# Side-chain changes in a nanobody modelled against a bacterial DUF4258 protein

The starting design is a 126-residue nanobody (VHH) that sits against a bacterial DUF4258 domain-containing protein, using mainly its CDR2 and CDR3 loops. All structures and binding outcomes described here are computed, not measured.

Target sequence: MPTFLSYKEDKMSSFEPPYFEIVTPLGIKVRTTLSHWTKIITIKHPIMAGQENIVKQTLQFPTEIRRSKTDLDVYLYYKYQLPYFVCVVAKHLNRDGFIITAYRTNNIKRGDLIWTT

Starting nanobody: QVQLQESGGGLVQAGGSLRLSCAASGNTISGYQMGWYRQAPGKERELVASISSSGNTKYADSVKGRFTISRDNAKNTVYLQMNSLKPEDTAVYYCAAQGFYYDDDSPEPVPLKEYWGQGTQVTVSS

Backbone model:
């Protein structure tokens, strides 16, 4: 339904309670809302439907974290899940952050490596 | 719409320092990633330093340890402190503001239109 959101999700999450929140190895509390998660799994990446647990694990126990080369506040959390990676893309603010998107990939990982197990 | 005005350029001896300022008007810079770029005669414009809206920074290898980018959102201004200047730092320095759009289909932010200042000349004599 909402199709024109850019930073609107940031402001909407101020009024909507978190669907889940995870503190990442970078000490950032990354969250999403049910409305945003629903948009991800119904419109953007349907294969992620029912995959809340792996998204939480990717944020909490990533294999590596990369920083976007273009937006220095965007972080890519990768977790190896045979035969693919799960990537959770988050915008970090101060000590908080929110999920932009989540998906599966077996392609070359993007961004600059900033953290690894 | 953001208008950017650089200042603080000039002539300086090698080993010296300059501080560039970039004053913004028309809108706040608080949501923008700000950057300093430079272009020497006969060369392509290159990134010198970037600072995100939250204060994360990135530097060109050639200036690491010598230059520091900072921002003061209350004054709507971005700075570039330039120390230990070398003749190869001679260039026109430009301030730029970059916004982003977050497309749910893509892991990478989509850059919006950049806004650029007019530039300020920095000349480092040997």
């Amino acid at each position: 339904m909402p199709t024109f959101l850019s930073y609107k999700e940031d402001k909407m999450s101020s009024f909507e309670p978190p669907y889940f929140e995870i503190v990442t190895p970078l000490g950032i509390k990354v969250r999403t809302t049910l409305s945003h998660w629903t948009k991800i799994i119904t419109i953007k990446h349907p294969i992620m439907a029912g995959q809340e647990n792996i998204v939480k694990q990717t944020l909490q126990f990533p294999t590596e974290i990369r920083r976007s080369k273009t937006d220095l506040d965007v972080y890519l959390y990768y977790k190896y899940q045979l035969p693919y990676f799960v990537c959770v893309v988050a915008k970090h603010l101060n000590r908080d952050g929110f999920i932009i998107t989540a998906y599966r990939t077996n392609n070359i990982k993007r961004g600059d490596l900033i953290w690894t197990t | 719409q953001v208008q950017l005005q650089e200042s603080g350029g000039g002539l300086v001896q090698a080993g010296g320092s300059l501080r560039l300022s970039c004053a913004a008007s028309g809108n706040t810079i608080s949501g923008y990633q700000m950057g300093w770029y430079r272009q020497a005669p006969g060369k392509e414009r290159e990134l010198v330093a970037s600072i995100s809206s939250s204060g994360n920074t990135k530097y060109a290898d050639s200036v690491k340890g010598r230059f520091t980018i900072s921002r003061d959102n209350a004054k709507n201004t971005v700075y570039l402190q330039m120390n230990s200047l070398k003749p190869e730092d001679t260039a026109v320095y430009y301030c730029a503001a970059q916004g982003f759009y977050y497309d749910d289909d893509s892991p990478e932010p989509v850059p919006l239109k950049e806004y650029w200042g007019q530039g300020t000349q920095v000349t480092v004599s040997s």

Residues are numbered sequentially along each chain, not by an antibody scheme. Target residues are labelled as such, and all others belong to the nanobody.

CDR2 gathers around the target loop bearing L72 and D73, with S52, S53, S54 and N56 hydrogen bonding to the aspartate. Q33 of CDR1 bonds to the same loop's backbone. In CDR3, F100 and P109 lie against this loop, Y102 bonds to target D71 and K91, and D104 and D105 form salt bridges with target K39 and K44, respectively. Each variant is compared with its parent, the best design up to that point.

## 1. S54Q/F100H/Y102M

S54 hydrogen bonds to target D73, F100 rests on target T70 and D71, and Y102 bonds to target D71 and K91. Given these changes, the model expects greatly diminished binding. No reliable pose emerges. Methionine cannot reproduce the tyrosine's hydroxyl bonds, but the other changes may also contribute.

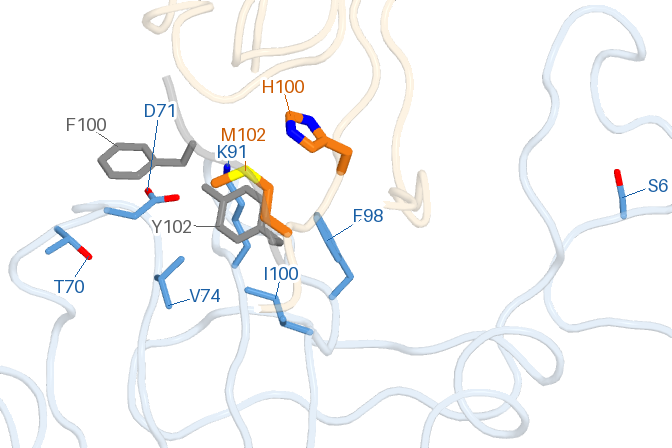
Y102M and F100H near target T70, D71 and K91, with old side chains gray, new ones orange and target residues blue. The close-ups each come from a single predicted structure, whose polar contacts are dashed; some don't hold up in repeat predictions, and the text doesn't count them.

## 2. P107G

P107, in CDR3, lies against Y103 on a target strand. The variant is predicted to be a far better binder than the parent, and it is carried forward. The glycine only grazes the target, but D105 and S106 gain backbone hydrogen bonds to target H45 and R110, and P109 reaches target T70. N56 and Y102 lose some packing. Removing the proline ring probably frees the loop to settle against the target.

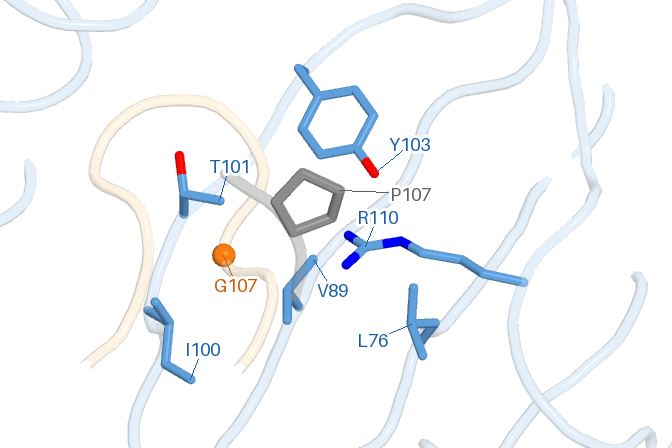
P107G with target V89, I100, T101, Y103 and R110.

## 3. S106I

S106 bonds through its backbone to target R110. Relative to the parent, the predicted outcome is a large loss. The nanobody repositions, I106 finds no lasting contact, and P109 leaves target T70. Isoleucine retains the backbone groups needed for the bond, so the loss may reflect altered loop placement in this background.

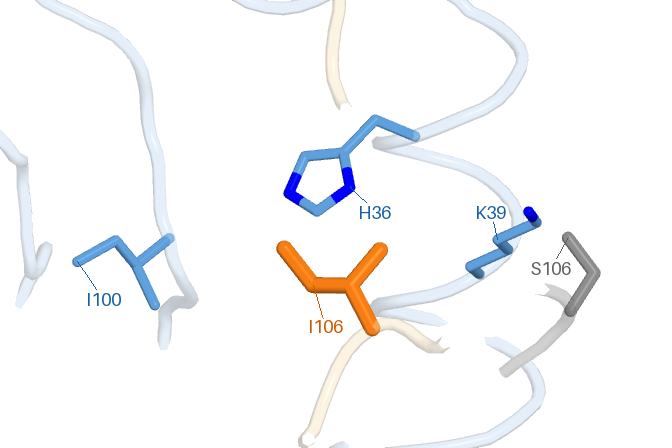
S106I near target H36, K39 and I100, with the old binder superimposed on the new pose.

## 4. G99E/G107P/L112E

Within CDR3, G99 has no persistent contact, G107 skims the target strands, and L112 brushes target F4. These changes are expected to weaken binding greatly. Neither glutamate engages the target. The restored proline meets target Y103 again, while the backbone bonds to target H45 and R110 disappear. This reversal of variant 2 makes proline the likeliest cause, although it is not isolated here.

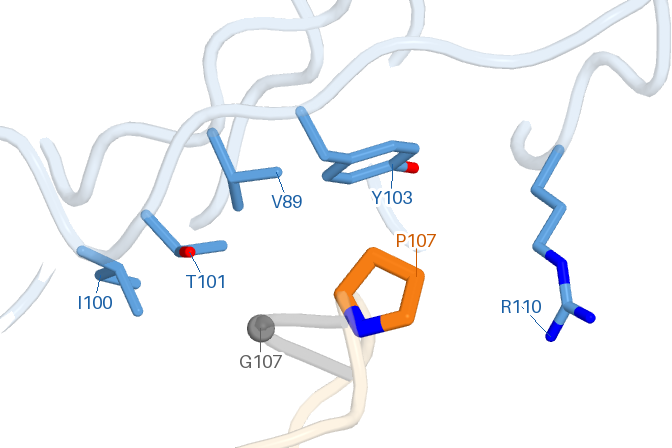
G107P with target V89, I100, T101, Y103 and R110.

## 5. S52A/G107R/L112N

S52 touches target L72 and bonds to target D73, whereas G107 and L112 make only glancing contacts. The model expects sharply diminished binding and cannot place the nanobody with confidence. Alanine removes a hydroxyl, and arginine may crowd the space beside target V89 and R110, but these effects cannot be separated.

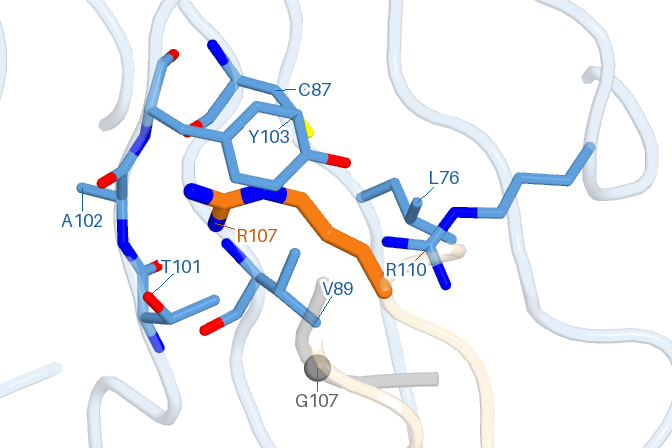
G107R, overlaid on the parent's pose, near target V89, Y103 and R110.

## 6. N56V/Y102K/G107I

N56 bonds to target D73, Y75 and the L72 backbone. Y102 bonds to target D71 and K91 while lying against target L5, V74 and I100, and G107 skims the strands. The variant is predicted to be a far worse binder than the parent, with no dependable pose. Plausible causes include the lost amide, a positive charge near target K91 and a branched residue replacing glycine.

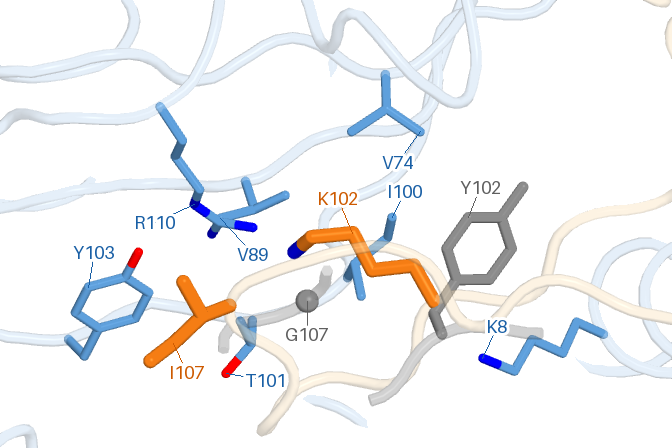
Y102K and G107I, overlaid on the parent's pose, near target V74, V89 and I100.

## 7. F100P/Y101W/S106R

F100 covers target T70 and D71, Y101 has no stable contact, and the S106 backbone bonds to target R110. The computed outcome is a large loss against the parent, and the pose is uncertain. Proline could distort CDR3 and arginine could repel target R110, though neither is tested alone.

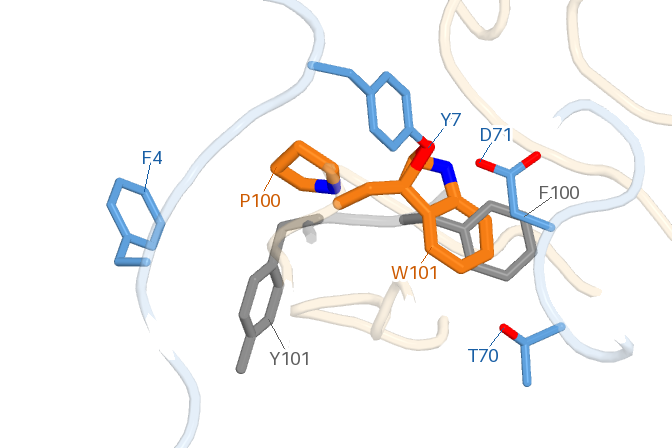
Y101W and F100P with target F4, Y7, T70 and D71.

## 8. S53N/S106T/G107H

S53 bonds to target D73, S106 bonds to target R110, and G107 lightly touches the strands. The changes are predicted to weaken binding severely, leaving no credible pose. All three add bulk, and the loss of glycine at 107 is one suspect.

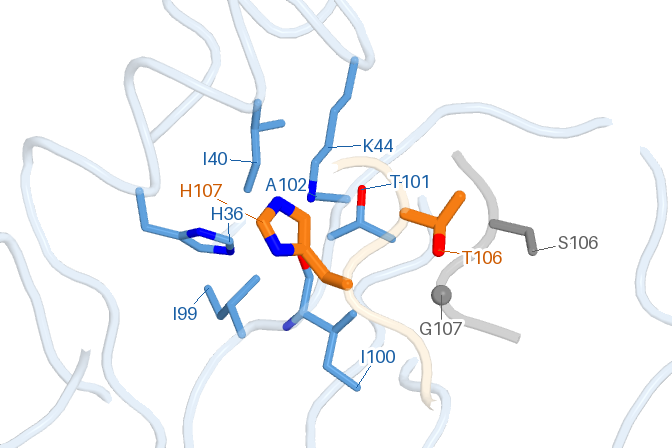
S106T and G107H, overlaid on the parent's pose, near target K44, I100 and T101.

## 9. S50W/D104E/D105T

S50 grazes target L72, D104 forms a salt bridge with the helical target residue K44, and the D105 backbone bonds to target H45. The model expects much poorer binding and settles on no trustworthy arrangement. Tryptophan may be too large beside target L72, or the other changes may disturb the tip of CDR3.

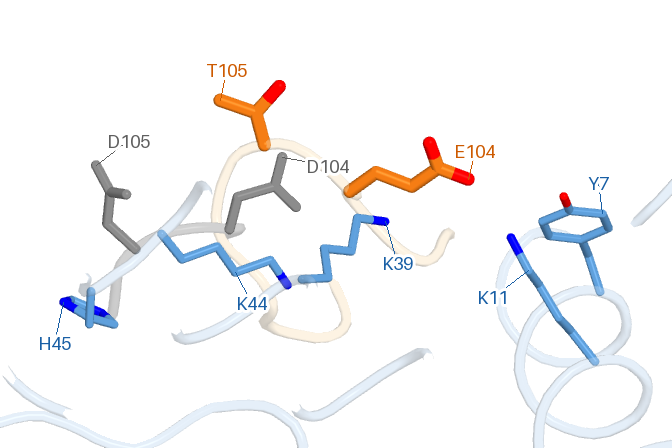
D104E and D105T, overlaid on the parent's pose, near target K39, K44 and H45.

## 10. Y102S

Y102 lies against target L5, V74 and I100 and bonds to target D71 and K91. The variant is predicted to bind far worse than the parent, and no reliable pose is found. This single change isolates the tyrosine's importance. Serine keeps a hydroxyl but presumably can neither reach the polar partners nor cover the hydrophobic surface.

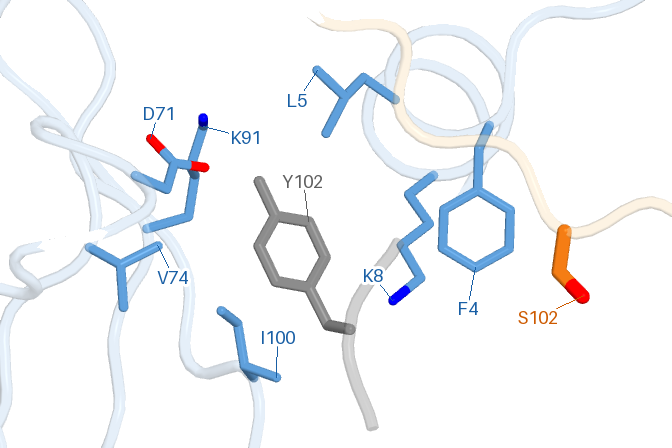
Y102S, overlaid on the parent's pose, with target L5, D71, V74, K91 and I100.

## 11. S52T

S52 touches target L72 and bonds to target D73. The predicted outcome relative to the parent is a loss. T52 only brushes target D73, and Q33 loses its hold on target T70 and L72, although the G31 backbone gains a bond to target K91. The added methyl group probably disrupts a close fit around the target loop.

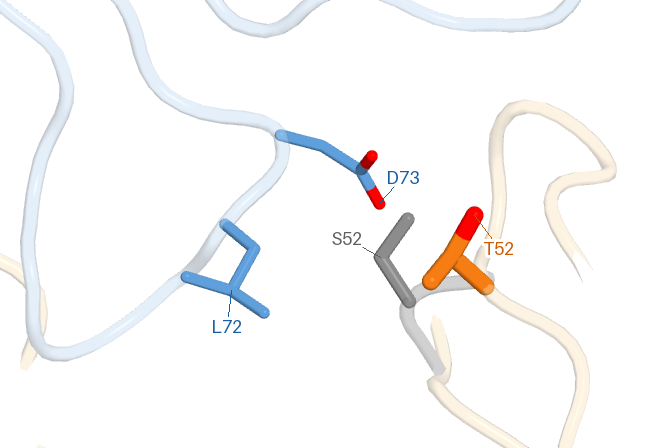
S52T with target L72 and D73.

## 12. G31P

G31, in CDR1, makes slight contact with target L5. The change is expected to leave binding about as it is, and the parent is kept. P31 grazes target F4, and S53 loses a bond to target D73. This peripheral position appears to tolerate a rigid residue.

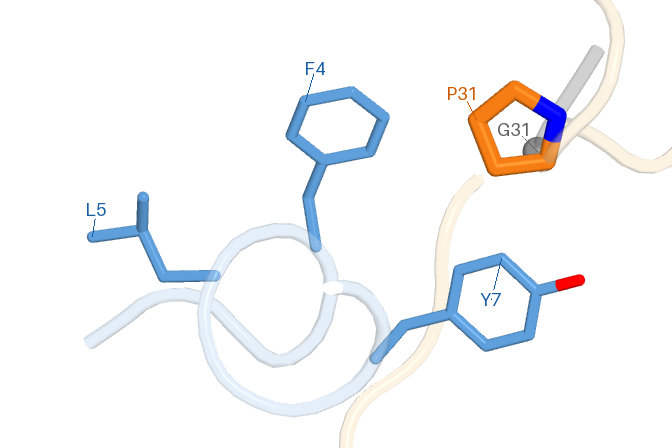
G31P with target F4, L5 and Y7.

## 13. K58Y/S106I/P111V

K58 lies against target L72, the S106 backbone bonds to target R110, and P111 brushes target T70. Given these changes, the model expects improved binding, and all three are carried forward. Y58 keeps the contact with target L72, which N56 also regains. I106 retains the backbone bond and nestles against target Y103 and R110. V111 makes no lasting contact, and D104 loses its salt bridge to target K44.

Because S106I alone gave a large predicted loss, its effect appears to depend on its companions. Tyrosine may suit the target leucine better, or removing P111 may let CDR3 accommodate isoleucine.

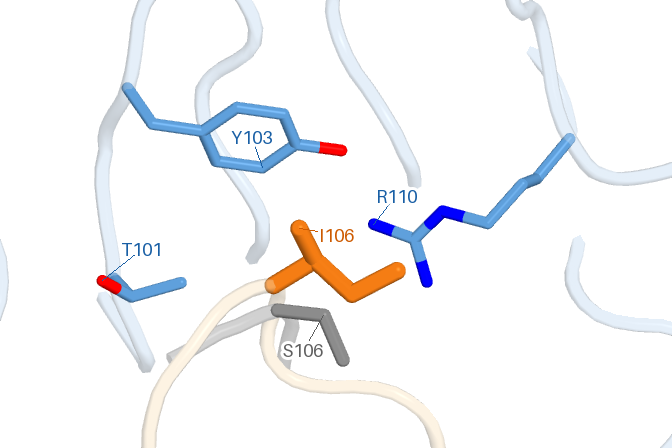
S106I with target T101, Y103 and R110.

## 14. S50T/N56D/E108D

S50 grazes target L72, N56 bonds to target L72, D73 and Y75, and E108 forms a salt bridge with target R110. The variant is predicted to be a much worse binder than the parent and lacks a dependable pose. Aspartate at 56 would trade a hydrogen bond donor for a negative charge beside target D73, and the shorter D108 might not reach its partner.

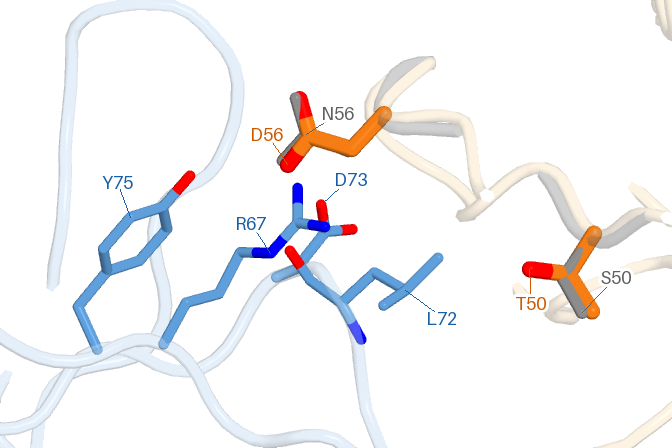
N56D and S50T, overlaid on the parent's pose, with target R67, L72, D73 and Y75.

## 15. S53A/G99T/L112E

S53 bonds to target D73, while G99 and L112 have no persistent contacts. The computed outcome is a gain, and this variant becomes the parent. A53 bonds to target D73 through its backbone, so the hydroxyl appears dispensable. T99 and E112 remain out of contact, and the interface does not explain the improvement.

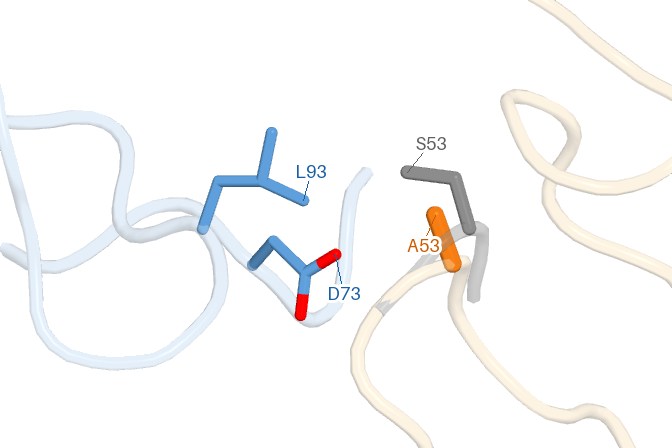
S53A with target D73 and L93.

## 16. S54I/T99I/D105S

S54 bonds to target D73, T99 makes no regular contact, and the D105 backbone bonds to target H45. These changes are predicted to weaken binding. I54 exchanges its hydrogen bonds for packing against target D73, H92, L93 and N94, while I99 and S105 do not engage. D104 takes over bonding to target H45, and I106 leaves target Y103. Y102 moves against target V89 and T101 and loses its bonds to target D71 and K91, which may account for the decline.

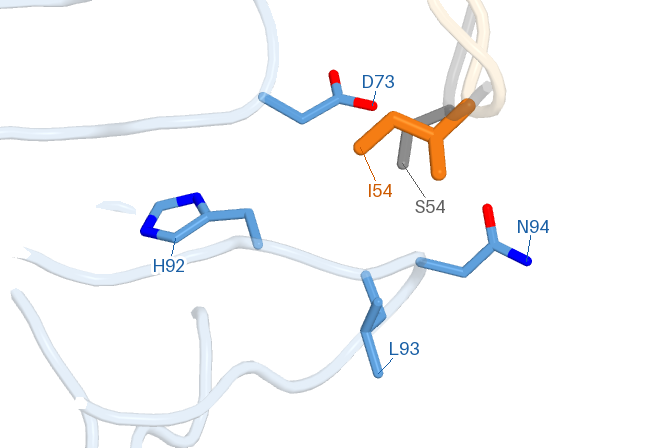
S54I with target D73, H92, L93 and N94.

## 17. S54V/N56H/T57I

S54 and N56 bond to target D73, N56 also bonds to target L72 and Y75, and the T57 backbone bonds to target R67. The model expects essentially unaltered binding, so the parent stays. V54 rests on target L93, H56 keeps the bonds to target L72 and D73, and I57 preserves the backbone bond. S52 loses contact with target L72, and A53 with target D73. New packing may offset the lost bonds, which suggests that losing S54 does not by itself explain variant 16.

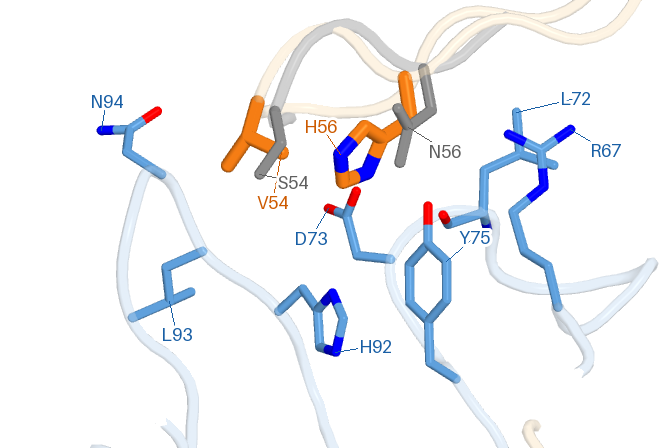
N56H and S54V with target L72, D73, Y75 and L93.

## 18. P109L

P109 sits against target T70, D71 and V74. The variant is predicted to be a worse binder than the parent. L109 keeps these contacts and adds target Y7, but the nanobody shifts. Y102 moves toward target V89 and T101, losing its contact with target V74 and its bonds to target D71 and K91. The compact proline probably helps hold the tyrosine in place.

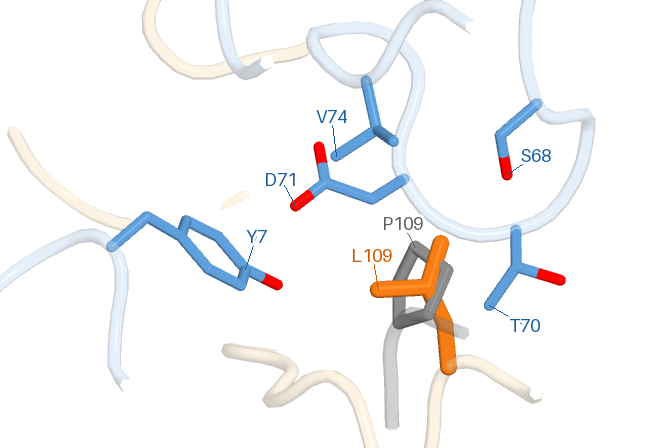
P109L with target Y7, S68, T70, D71 and V74.

## The final design and what the target favors

The best design is variant 15, which carries S53A/K58Y/G99T/S106I/P107G/P111V/L112E relative to the start. It is predicted to bind far better than the starting nanobody, and its interface is modelled with confidence.

Final nanobody: QVQLQESGGGLVQAGGSLRLSCAASGNTISGYQMGWYRQAPGKERELVASISASGNTYYADSVKGRFTISRDNAKNTVYLQMNSLKPEDTAVYYCAAQTFYYDDDIGEPVVEKEYWGQGTQVTVSS

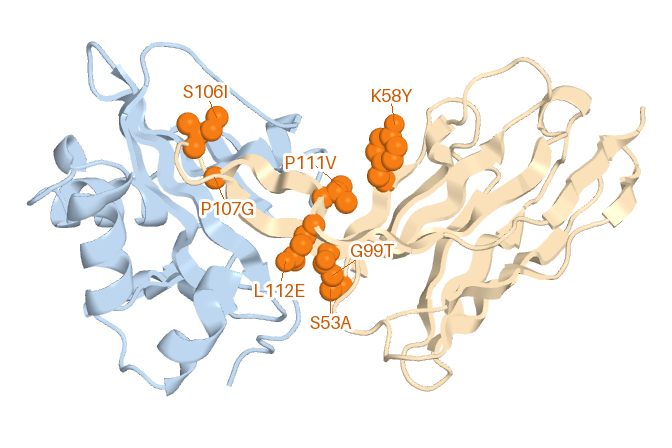
The final complex, with the target pale blue, the nanobody pale orange and side chains that differ from the start as orange spheres.

The predictions favor a close fit around the target loop from T70 to D73. Q33 bonds to its backbone, F100 and Y58 cover it, and CDR2 supplies hydrogen bond donors to target D73. Position 52 prefers serine to threonine, and position 56 appears to suit a donor such as asparagine or histidine. Positions 53, 54 and 57 accept alanine, valine and isoleucine, respectively, in the combinations tried.

In CDR3, the predictions favor tyrosine at 102, with its ring against target V74 and I100 and its hydroxyl reaching target D71 and K91. They also favor proline at 109 and glycine at 107, which appears to permit backbone bonds to target H45 and R110. The final design meets target R110 with acidic E108 and hydrophobic I106, the latter succeeding only alongside K58Y/P111V. The changes to avoid are replacing Y102, adding a side chain at 107, and enlarging 52 or 109. Acidic residues beside target D73 are also suspect, though that evidence comes from a combined variant.